Q: What are the starting sequences, and how does the design sit?

A: The target is the proteolytic subunit of the ATP-dependent Clp protease from Leptolyngbyaceae cyanobacterium RM2_2_4: MSSILRDDVDKFFDYGINIPTRTLYIGSTSYLAEGDESGVDHEMTERAVKGIHLLDSHAKSGDKPFTIIMNNPGGDWYHGVAIYDAITTSRNHITVKVYGHAMSMGAVILQAADERLIAPNARLMIHYGTMGYDSHSKIYQKWAEESKRMDRAHEDIFLEQIREKRPKFSRIKLQAMMNFDTFFSAKEAIELGLADKIIVRGDKNE

The binder is an antibody Fv: VH: QVQLQQSGAELVKPGASVKLSCKASGYTFPVIRINWVRQRPEQGLEWIGWIVPGNGDTQYNEKFKGKATLTTDTSSSTAYMQLSRLTSEDSAVYFCARSFRKRPFPYWGQGTLVTVSA VL: DIVMTQSPATLSVTPGDRVSLSCRASQSIGNVLHWYQQKSHESPRLLIKYADTLESGIPSRFSGSGSGSDFTLSINSVEPEDVGVYYCQNTIRDPQTFGAGTKLELK

The two are predicted to dock like this:
Amino acid sequence: MSSILRDDVDKFFDYGINIPTRTLYIGSTSYLAEGDESGVDHEMTERAVKGIHLLDSHAKSGDKPFTIIMNNPGGDWYHGVAIYDAITTSRNHITVKVYGHAMSMGAVILQAADERLIAPNARLMIHYGTMGYDSHSKIYQKWAEESKRMDRAHEDIFLEQIREKRPKFSRIKLQAMMNFDTFFSAKEAIELGLADKIIVRGDKNE
Amino acid sequence: QVQLQQSGAELVKPGASVKLSCKASGYTFPVIRINWVRQRPEQGLEWIGWIVPGNGDTQYNEKFKGKATLTTDTSSSTAYMQLSRLTSEDSAVYFCARSFRKRPFPYWGQGTLVTVSA
Amino acid sequence: DIVMTQSPATLSVTPGDRVSLSCRASQSIGNVLHWYQQKSHESPRLLIKYADTLESGIPSRFSGSGSGSDFTLSINSVEPEDVGVYYCQNTIRDPQTFGAGTKLELK
């Protein structure tokens, strides 16, 4: 195995990026982390955003599609939207493939993709995030105001996708789903408009 | 149902300008694009560009820069295309089509015939 | 610009025939290839997206295959209402481009 091929394998396992295949992995924990599942946090987000930017720099605008493999339980809103925004502002065509789950912020990140693929046994889940502050009452009120803005942005991300397939789907109905942990099978996610296609047995140009 | 209603046929002289309209029904989000496509007689489809009705962002095919100018009136959900310095080569049917970001075009207007004759 | 080459230019068929329409891109476009049908005096209609995914409401006799630079639209049993022109489109980069079309007509 050449030193160039070994370097690509090391990048794949160390940073979740394979430049020759134009593939990025967004998992449930940092590849280099030890211990508990981290979800969407600063480490995952920095790696993912850097990976997207690196794949963009290795291609002309719109010329070189790439794939993000995702198995993600969710996590922090601000870190999650950084990944979402990095995907939507990329000039390249991006396919996201979900294996296992895309829950909470994972479900949001999926909505940034140009094509949203989901494995047959994978689960999607949507809900509002939780928030708690122990602070001076005026500071707490500012965070409450921000929380309402975050919730509206969260709703808009799902609603714009749902309404492409179901134009009359109400915000109130979406809010009712998000007030609880609402789970979707792969088929149910596609029927609602939160995913595009089920991943099938591979063909020659996966 | 999403519907796109285009303005009526135009008969114009060489050198003139024309402004075509496309009114979209349904919800507007910043991810929605109105694309413009030209179809000359006995010929295929040519992508002209797109505009986002909500904020006015545009992208043009270089071939049509200087020929086509895309604008929007967000209060009426109407996209416009102005074609300038018309020649007989501009005689065509002009379609508008709605897309979600870079996705293909599931919704099309009925087309507007533009005829340029002396 | 990516050039989309469709063949044949015209295809004459009998109802019930299985037909295949070809589209080739001048460079690899992955699966970012879409198919449209345009009947006489109508707007184009989206049939297939991303090479192989049937648009909602499109009859199952239509199917698509291919990736990279070579793509095929298949109709497994042509019906009289399938007469029209079929266009392929790439959306992988700007400018988006269409093929010249394949005209499907009855004998």

All structures and binding outcomes here come from computer prediction, not measurement. Numbering is sequential along each chain; H: and L: mark the heavy and light chains, and target residues have no prefix.

In CDR-H3, H:Phe100 lies against the helix bearing Glu160, Gln161 and Glu164, while H:Arg98, H:Arg101 and H:Lys102 form salt bridges with Glu164, Glu160 and Asp114, respectively. The light chain meets Asp63, Pro65, His93, Glu115 and Lys197.

Q: H:phenylalanine 100 to serine with H:lysine 102 to arginine: good idea or bad idea for binding?

A: Bad idea; predicted binding drops sharply. The phenylalanine rests on the helix, and the lysine holds Asp114 and the Asn92 backbone. The mutant has no reliable placement, so its contacts cannot show which mutation is responsible. The starting design remains the current lead.

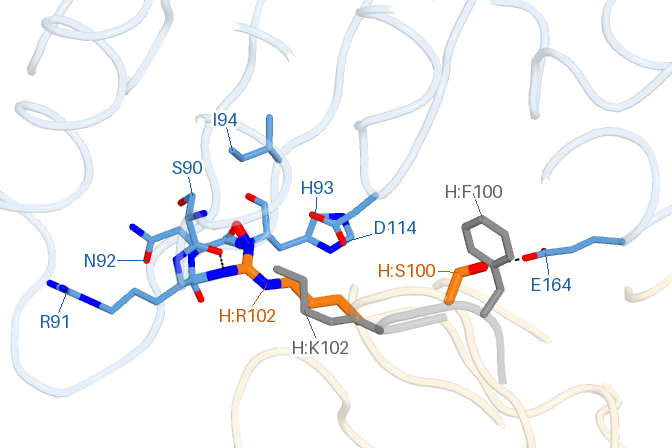
H:Phe100 to serine and H:Lys102 to arginine near Asn92, Asp114 and Glu164, with old side chains gray, new ones orange and target residues blue. Dashes in these pictures mark polar contacts in a single prediction; some don't hold up in repeat predictions, and the text doesn't count them.

Q: Does L:asparagine 31 to arginine improve affinity?

A: No, predicted affinity is steady. This CDR-L1 position trades a hydrogen bond to Glu115 for a salt bridge, but brings positive charge near Lys197, and L:Arg93 loses its salt bridge to Asp63. These effects may cancel, and the mutation is not kept.

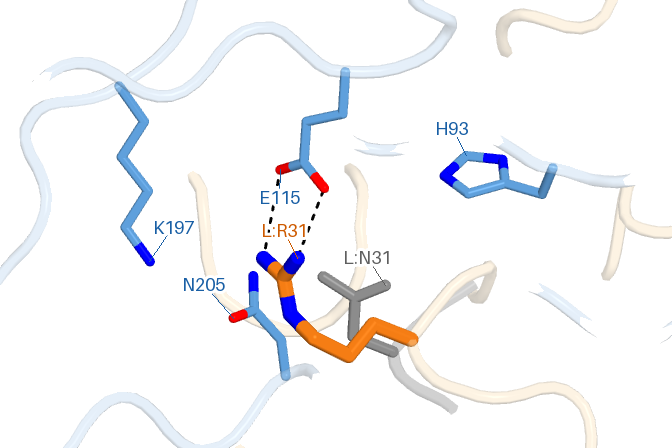
L:Asn31 to arginine, with Glu115 and Lys197.

Q: With H:arginine 98 to threonine and L:tyrosine 50 to leucine, is the binder stronger or weaker?

A: Weaker, by prediction. Threonine gives up the Glu164 salt bridge. In CDR-L2, leucine still touches Glu115 but lacks tyrosine's packing on His93 and hydrogen bond to the Asp114 backbone. Either loss could matter, and both mutations are dropped.

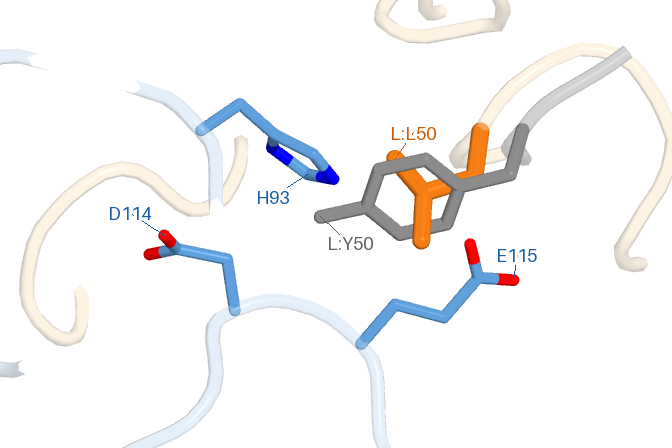
L:Tyr50 to leucine, with His93, Asp114 and Glu115.

Q: Is the interaction likely to be reinforced by H:phenylalanine 100 to glycine?

A: No, likely undermined, and severely. Glycine has no side chain to lay against Glu160, Gln161 and Glu164, and the complex again cannot be placed with confidence. Since this mutation acts alone, the ring probably helps seat CDR-H3, a job neither glycine nor serine seems able to do.

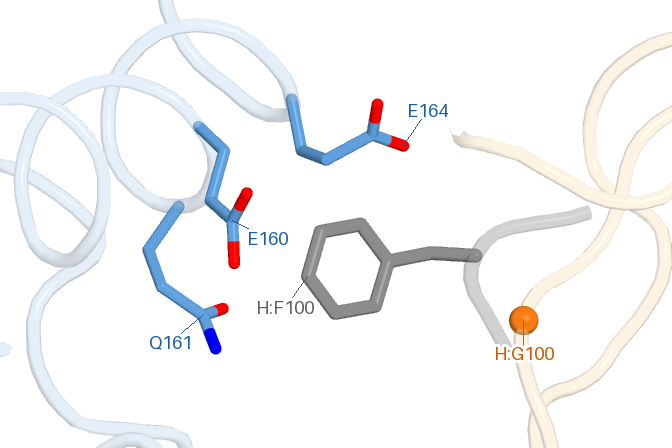
H:Phe100 to glycine, laid onto the earlier design's pose, with Glu160, Gln161 and Glu164.

Q: Do H:arginine 101 to isoleucine and L:arginine 93 to tyrosine undermine what the current lead does well?

A: Yes, they undermine predicted binding. Isoleucine packs on Thr88 and Asp114, forfeiting arginine's bonds to Tyr84, Glu160 and the Gln111 backbone. In CDR-L3, tyrosine covers Asp63 and Pro65 but cannot keep the Asp63 salt bridge. The binder also shifts, and the blame cannot be divided.

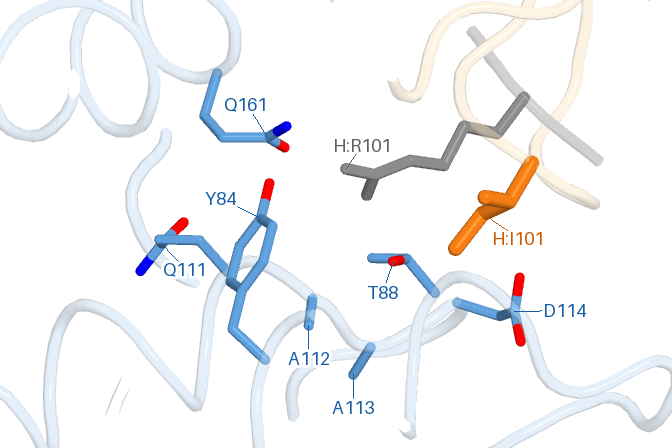
H:Arg101 to isoleucine, with Tyr84, Thr88, Gln111 and Asp114.

Q: Suppose H:valine 31 to leucine and H:isoleucine 32 to valine go in. Is that an upgrade?

A: No, more of a wash in the prediction. The binder repositions, taking this CDR-H1 contact from Glu160 to Tyr84 and Thr88, while H:32 stays marginal. H:Arg101 gains backbone hydrogen bonds, but H:Arg98 and H:Phe100 let go of Glu164. The current lead stands.

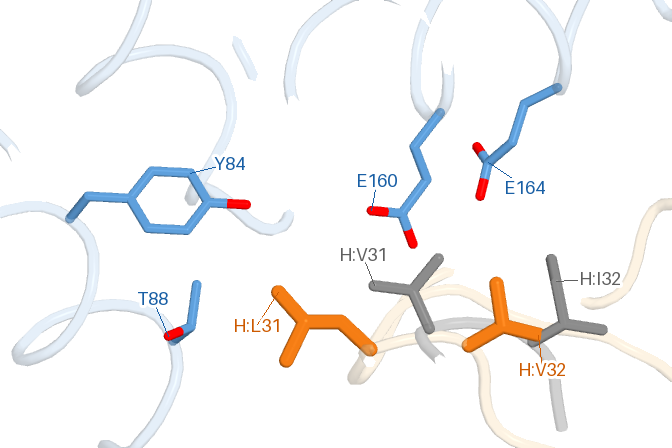
H:Val31 to leucine and H:Ile32 to valine, with Tyr84, Thr88, Glu160 and Glu164.

Q: L:threonine 53 to arginine: good idea or bad idea?

A: Bad idea; modelled binding drops. This CDR-L2 threonine only grazes Lys197. Arginine forms a salt bridge with Glu115 and lies along Lys197. Putting a positive side chain against a lysine may cost more than the bridge returns.

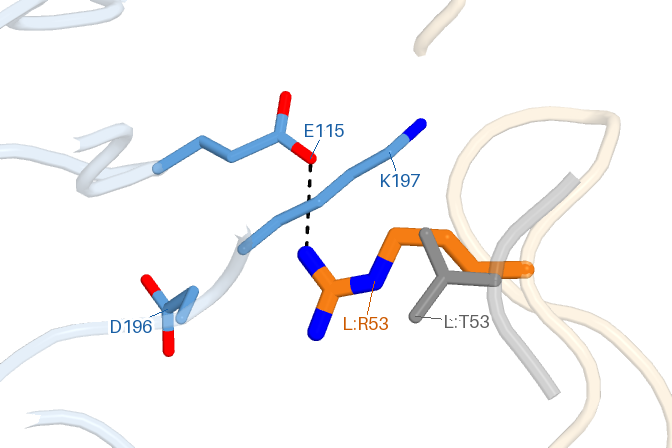
L:Thr53 to arginine, with Glu115, Asp196 and Lys197.

Q: Does L:threonine 53 to isoleucine improve affinity?

A: Yes, predicted affinity improves greatly. Where threonine hardly reaches Lys197, isoleucine packs against both it and Asp196. Charged residues have nonpolar carbons too, and isoleucine plausibly covers them without arginine's extra charge. The binder also resettles: H:Phe29 gains Ile157, H:Val31 moves to Thr88, H:Arg98 switches from Glu164 to Glu160, and H:Phe100 leaves Glu160. This mutant becomes the current lead.

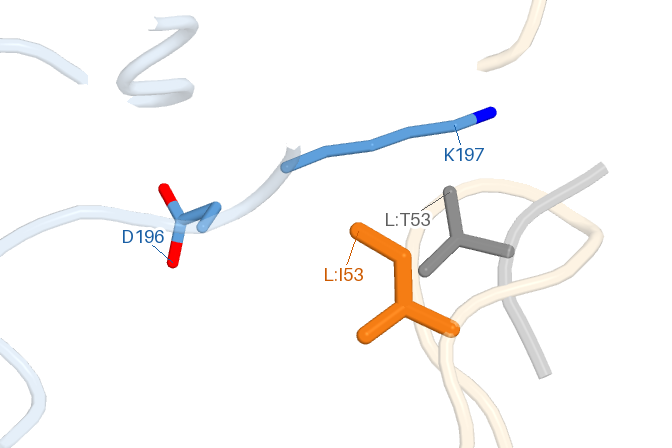
L:Thr53 to isoleucine, with Asp196 and Lys197.

Q: Would L:asparagine 31 to histidine make a stronger or weaker binder?

A: Neither; it is predicted to be comparable. The Glu115 hydrogen bond disappears, and histidine finds no lasting partner, suggesting that the bond contributes little. Asparagine stays.

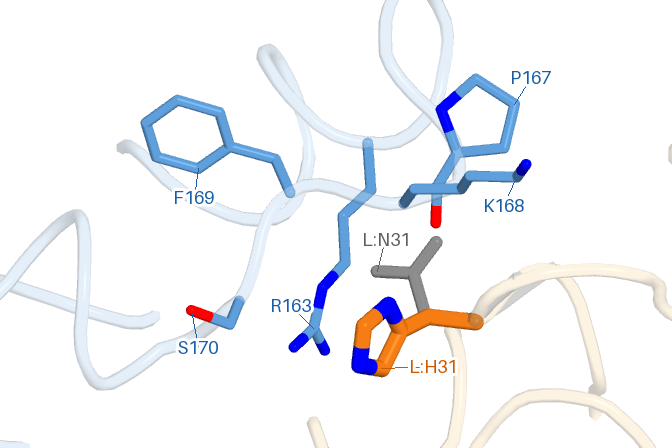
L:Asn31 to histidine, with the old binder laid onto the new pose and Arg163, Pro167 and Lys168 drawn.

Q: Is the interaction likely to be reinforced by H:arginine 103 to tyrosine?

A: No, likely undermined badly. In the current lead, this CDR-H3 arginine hydrogen-bonds to Gln161 and the backbones of Ala113 and Asp114, and forms a salt bridge with Glu164. Tyrosine only brushes the area. Removing the charge next to Arg116 and gaining CDR-H2 contacts with Arg91 apparently cannot repay the lost network.

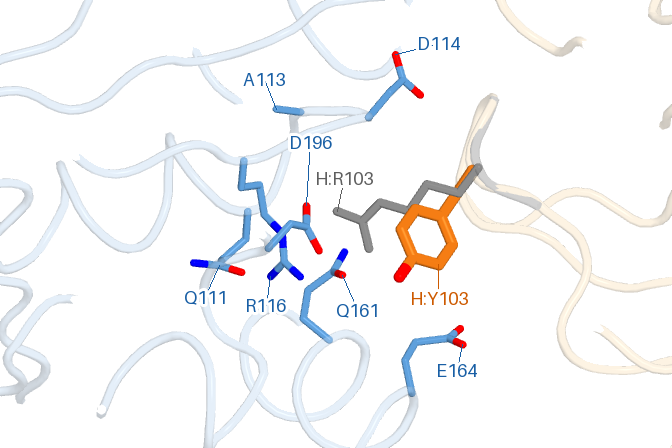
H:Arg103 to tyrosine, with Ala113, Asp114, Arg116, Gln161 and Glu164.

Q: Does H:proline 106 to aspartate undermine the current lead?

A: No, it keeps pace in the model. The CDR-H3 proline rests on Glu164, whereas aspartate sets a negative charge beside it. CDR-H1 loses some packing, but new CDR-H2 bonds to Arg91 may compensate. The mutation is not adopted.

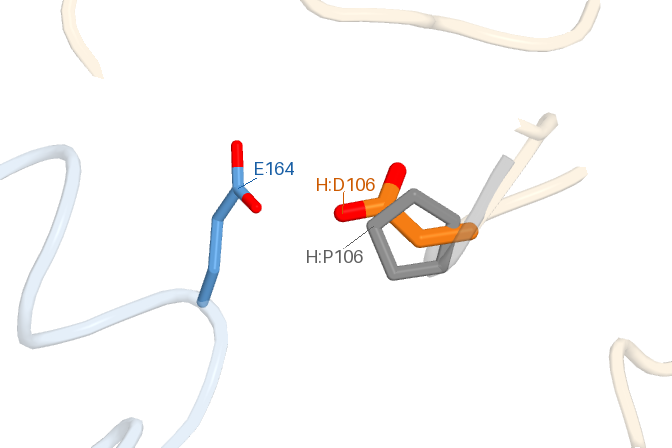
H:Pro106 to aspartate, with Glu164.

Q: Would swapping in H:tyrosine 27 to arginine and L:serine 56 to aspartate be an upgrade?

A: No, the computed result is a wash. The CDR-H1 tyrosine scarcely meets Asp156 and Glu160, and arginine lands near the like charges of Arg163 and Arg171. In CDR-L2, aspartate keeps serine's contact with Lys165 and adds a salt bridge. Repulsion may offset attraction; neither mutation is kept.

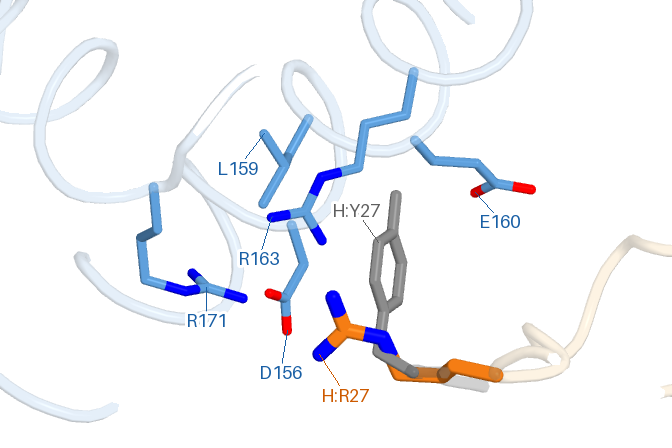
H:Tyr27 to arginine, with Asp156, Glu160, Arg163 and Arg171.

Q: H:phenylalanine 29 to tyrosine: good idea or bad idea?

A: Neither, really. Predicted binding holds steady. The CDR-H1 ring stays on Ile157 and Glu160, leaves Asp156, and gains packing and a hydrogen bond with Tyr84, while H:Val31 loses Thr88. It looks like an even trade, and phenylalanine remains.

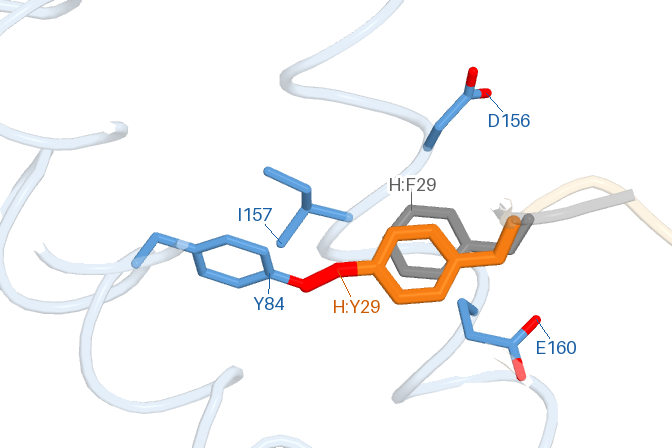
H:Phe29 to tyrosine, with Tyr84, Asp156, Ile157 and Glu160.

Q: Do L:asparagine 31 to aspartate and L:glutamate 55 to tyrosine improve affinity?

A: Yes, predicted affinity improves. Aspartate exchanges the Glu115 hydrogen bond for a Lys197 salt bridge, although Glu115 remains an unfavorable neighbor. L:55, in CDR-L2, only skims Glu164 before and after, but removing its negative charge might help. H:Asp57, H:Thr58 and H:Gln59 also engage Arg91. Neither mutation can be credited alone, and both join the current lead.

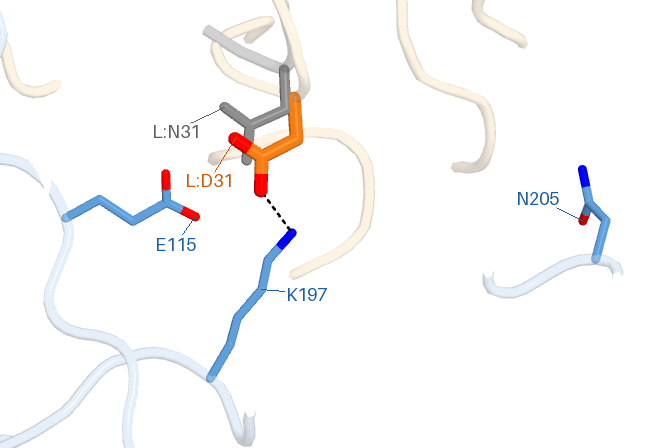
L:Asn31 to aspartate, with Glu115 and Lys197.

Q: With L:isoleucine 92 to threonine, is the binder stronger or weaker?

A: Neither; predicted binding is much as before. The CDR-L3 isoleucine packs on Pro65 and His93, which the smaller, polar threonine only grazes. That packing seems dispensable, though isoleucine stays.

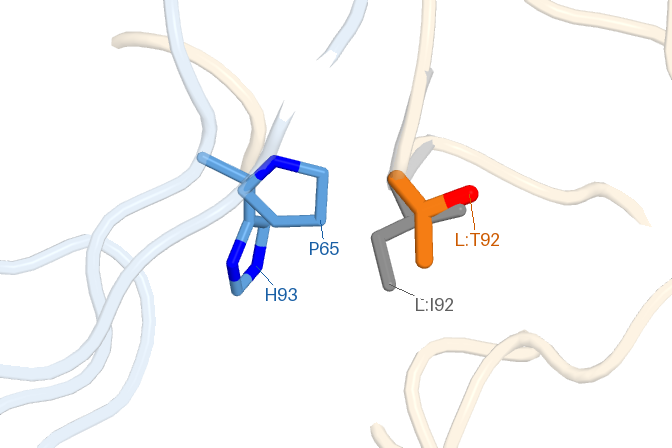
L:Ile92 to threonine, with Pro65 and His93.

Q: Is the interaction likely to be reinforced by H:arginine 101 to leucine?

A: No, likely left as is. Arginine now forms a salt bridge with Asp114 and hydrogen-bonds to the backbones of Ile87, Thr88, Ser90, Asn92 and Ala112. Leucine keeps only the Thr88 packing, while H:Phe100 moves from Ala112 to Glu160 and Gln161. That may compensate, but the contacts do not fully explain the tolerance. The earlier isoleucine differs in having a companion mutation and another parent design. Arginine is retained.

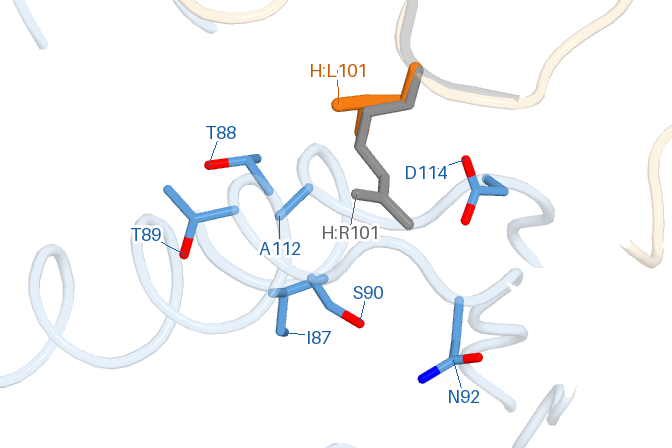
H:Arg101 to leucine, with Ile87, Thr88, Ser90, Asn92, Ala112 and Asp114.

Q: Does H:arginine 101 to lysine undermine what the current lead does well?

A: No, it is predicted to keep pace. Lysine preserves the Asp114 salt bridge, the Thr88 packing and the backbone bonds to Ile87 and Ser90, losing the other hydrogen bonds. Since leucine also serves, positive charge seems optional here. The current lead is unchanged.

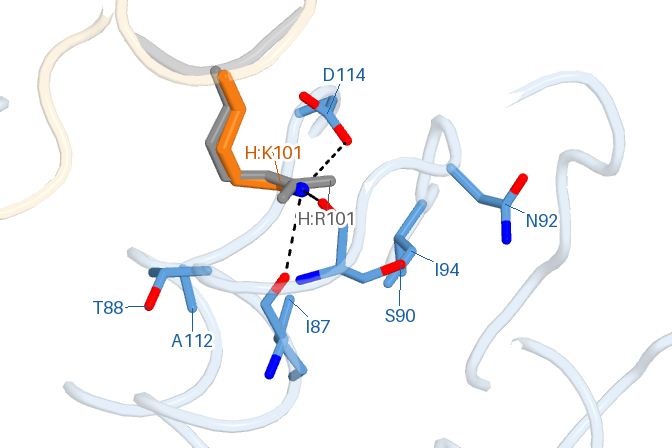
H:Arg101 to lysine, with Ile87, Thr88, Ser90 and Asp114.

Q: Which design comes out best?

A: The one carrying L:threonine 53 to isoleucine, L:asparagine 31 to aspartate and L:glutamate 55 to tyrosine. It has a confidently modelled interface and is predicted to bind far better than the start.

Its sequence is: VH: QVQLQQSGAELVKPGASVKLSCKASGYTFPVIRINWVRQRPEQGLEWIGWIVPGNGDTQYNEKFKGKATLTTDTSSSTAYMQLSRLTSEDSAVYFCARSFRKRPFPYWGQGTLVTVSA VL: DIVMTQSPATLSVTPGDRVSLSCRASQSIGDVLHWYQQKSHESPRLLIKYADILYSGIPSRFSGSGSGSDFTLSINSVEPEDVGVYYCQNTIRDPQTFGAGTKLELK

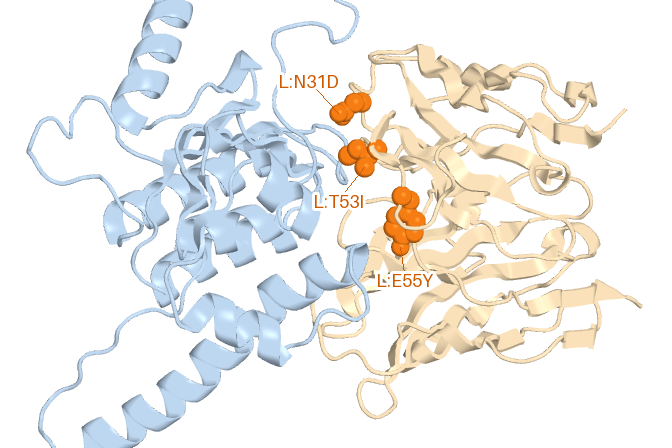
The whole final complex, with the target pale blue, the binder pale orange and side chains that differ from the start as orange spheres.

Q: What does this target want from a binder?

A: The predictions favor a bulky ring at H:100, an arginine at H:103 linking Gln161, Glu164 and the Ala113–Asp114 backbone, and a nonpolar isoleucine at L:53 against Asp196 and Lys197. They also favor L:Asp31, beside Lys197, together with L:Tyr55. H:Arg98 and L:Tyr50 look worth keeping, though they are only tested jointly. There is latitude at H:29, H:106 and L:92, and, in the final design, at H:101.

The predictions argue against a tiny side chain at H:100, tyrosine at H:103, arginine at L:53, and removing the H:101 and L:93 arginines together. On this surface of mixed charges, an added salt bridge is no guarantee; the largest predicted gain comes from nonpolar packing and the resettling that accompanies it.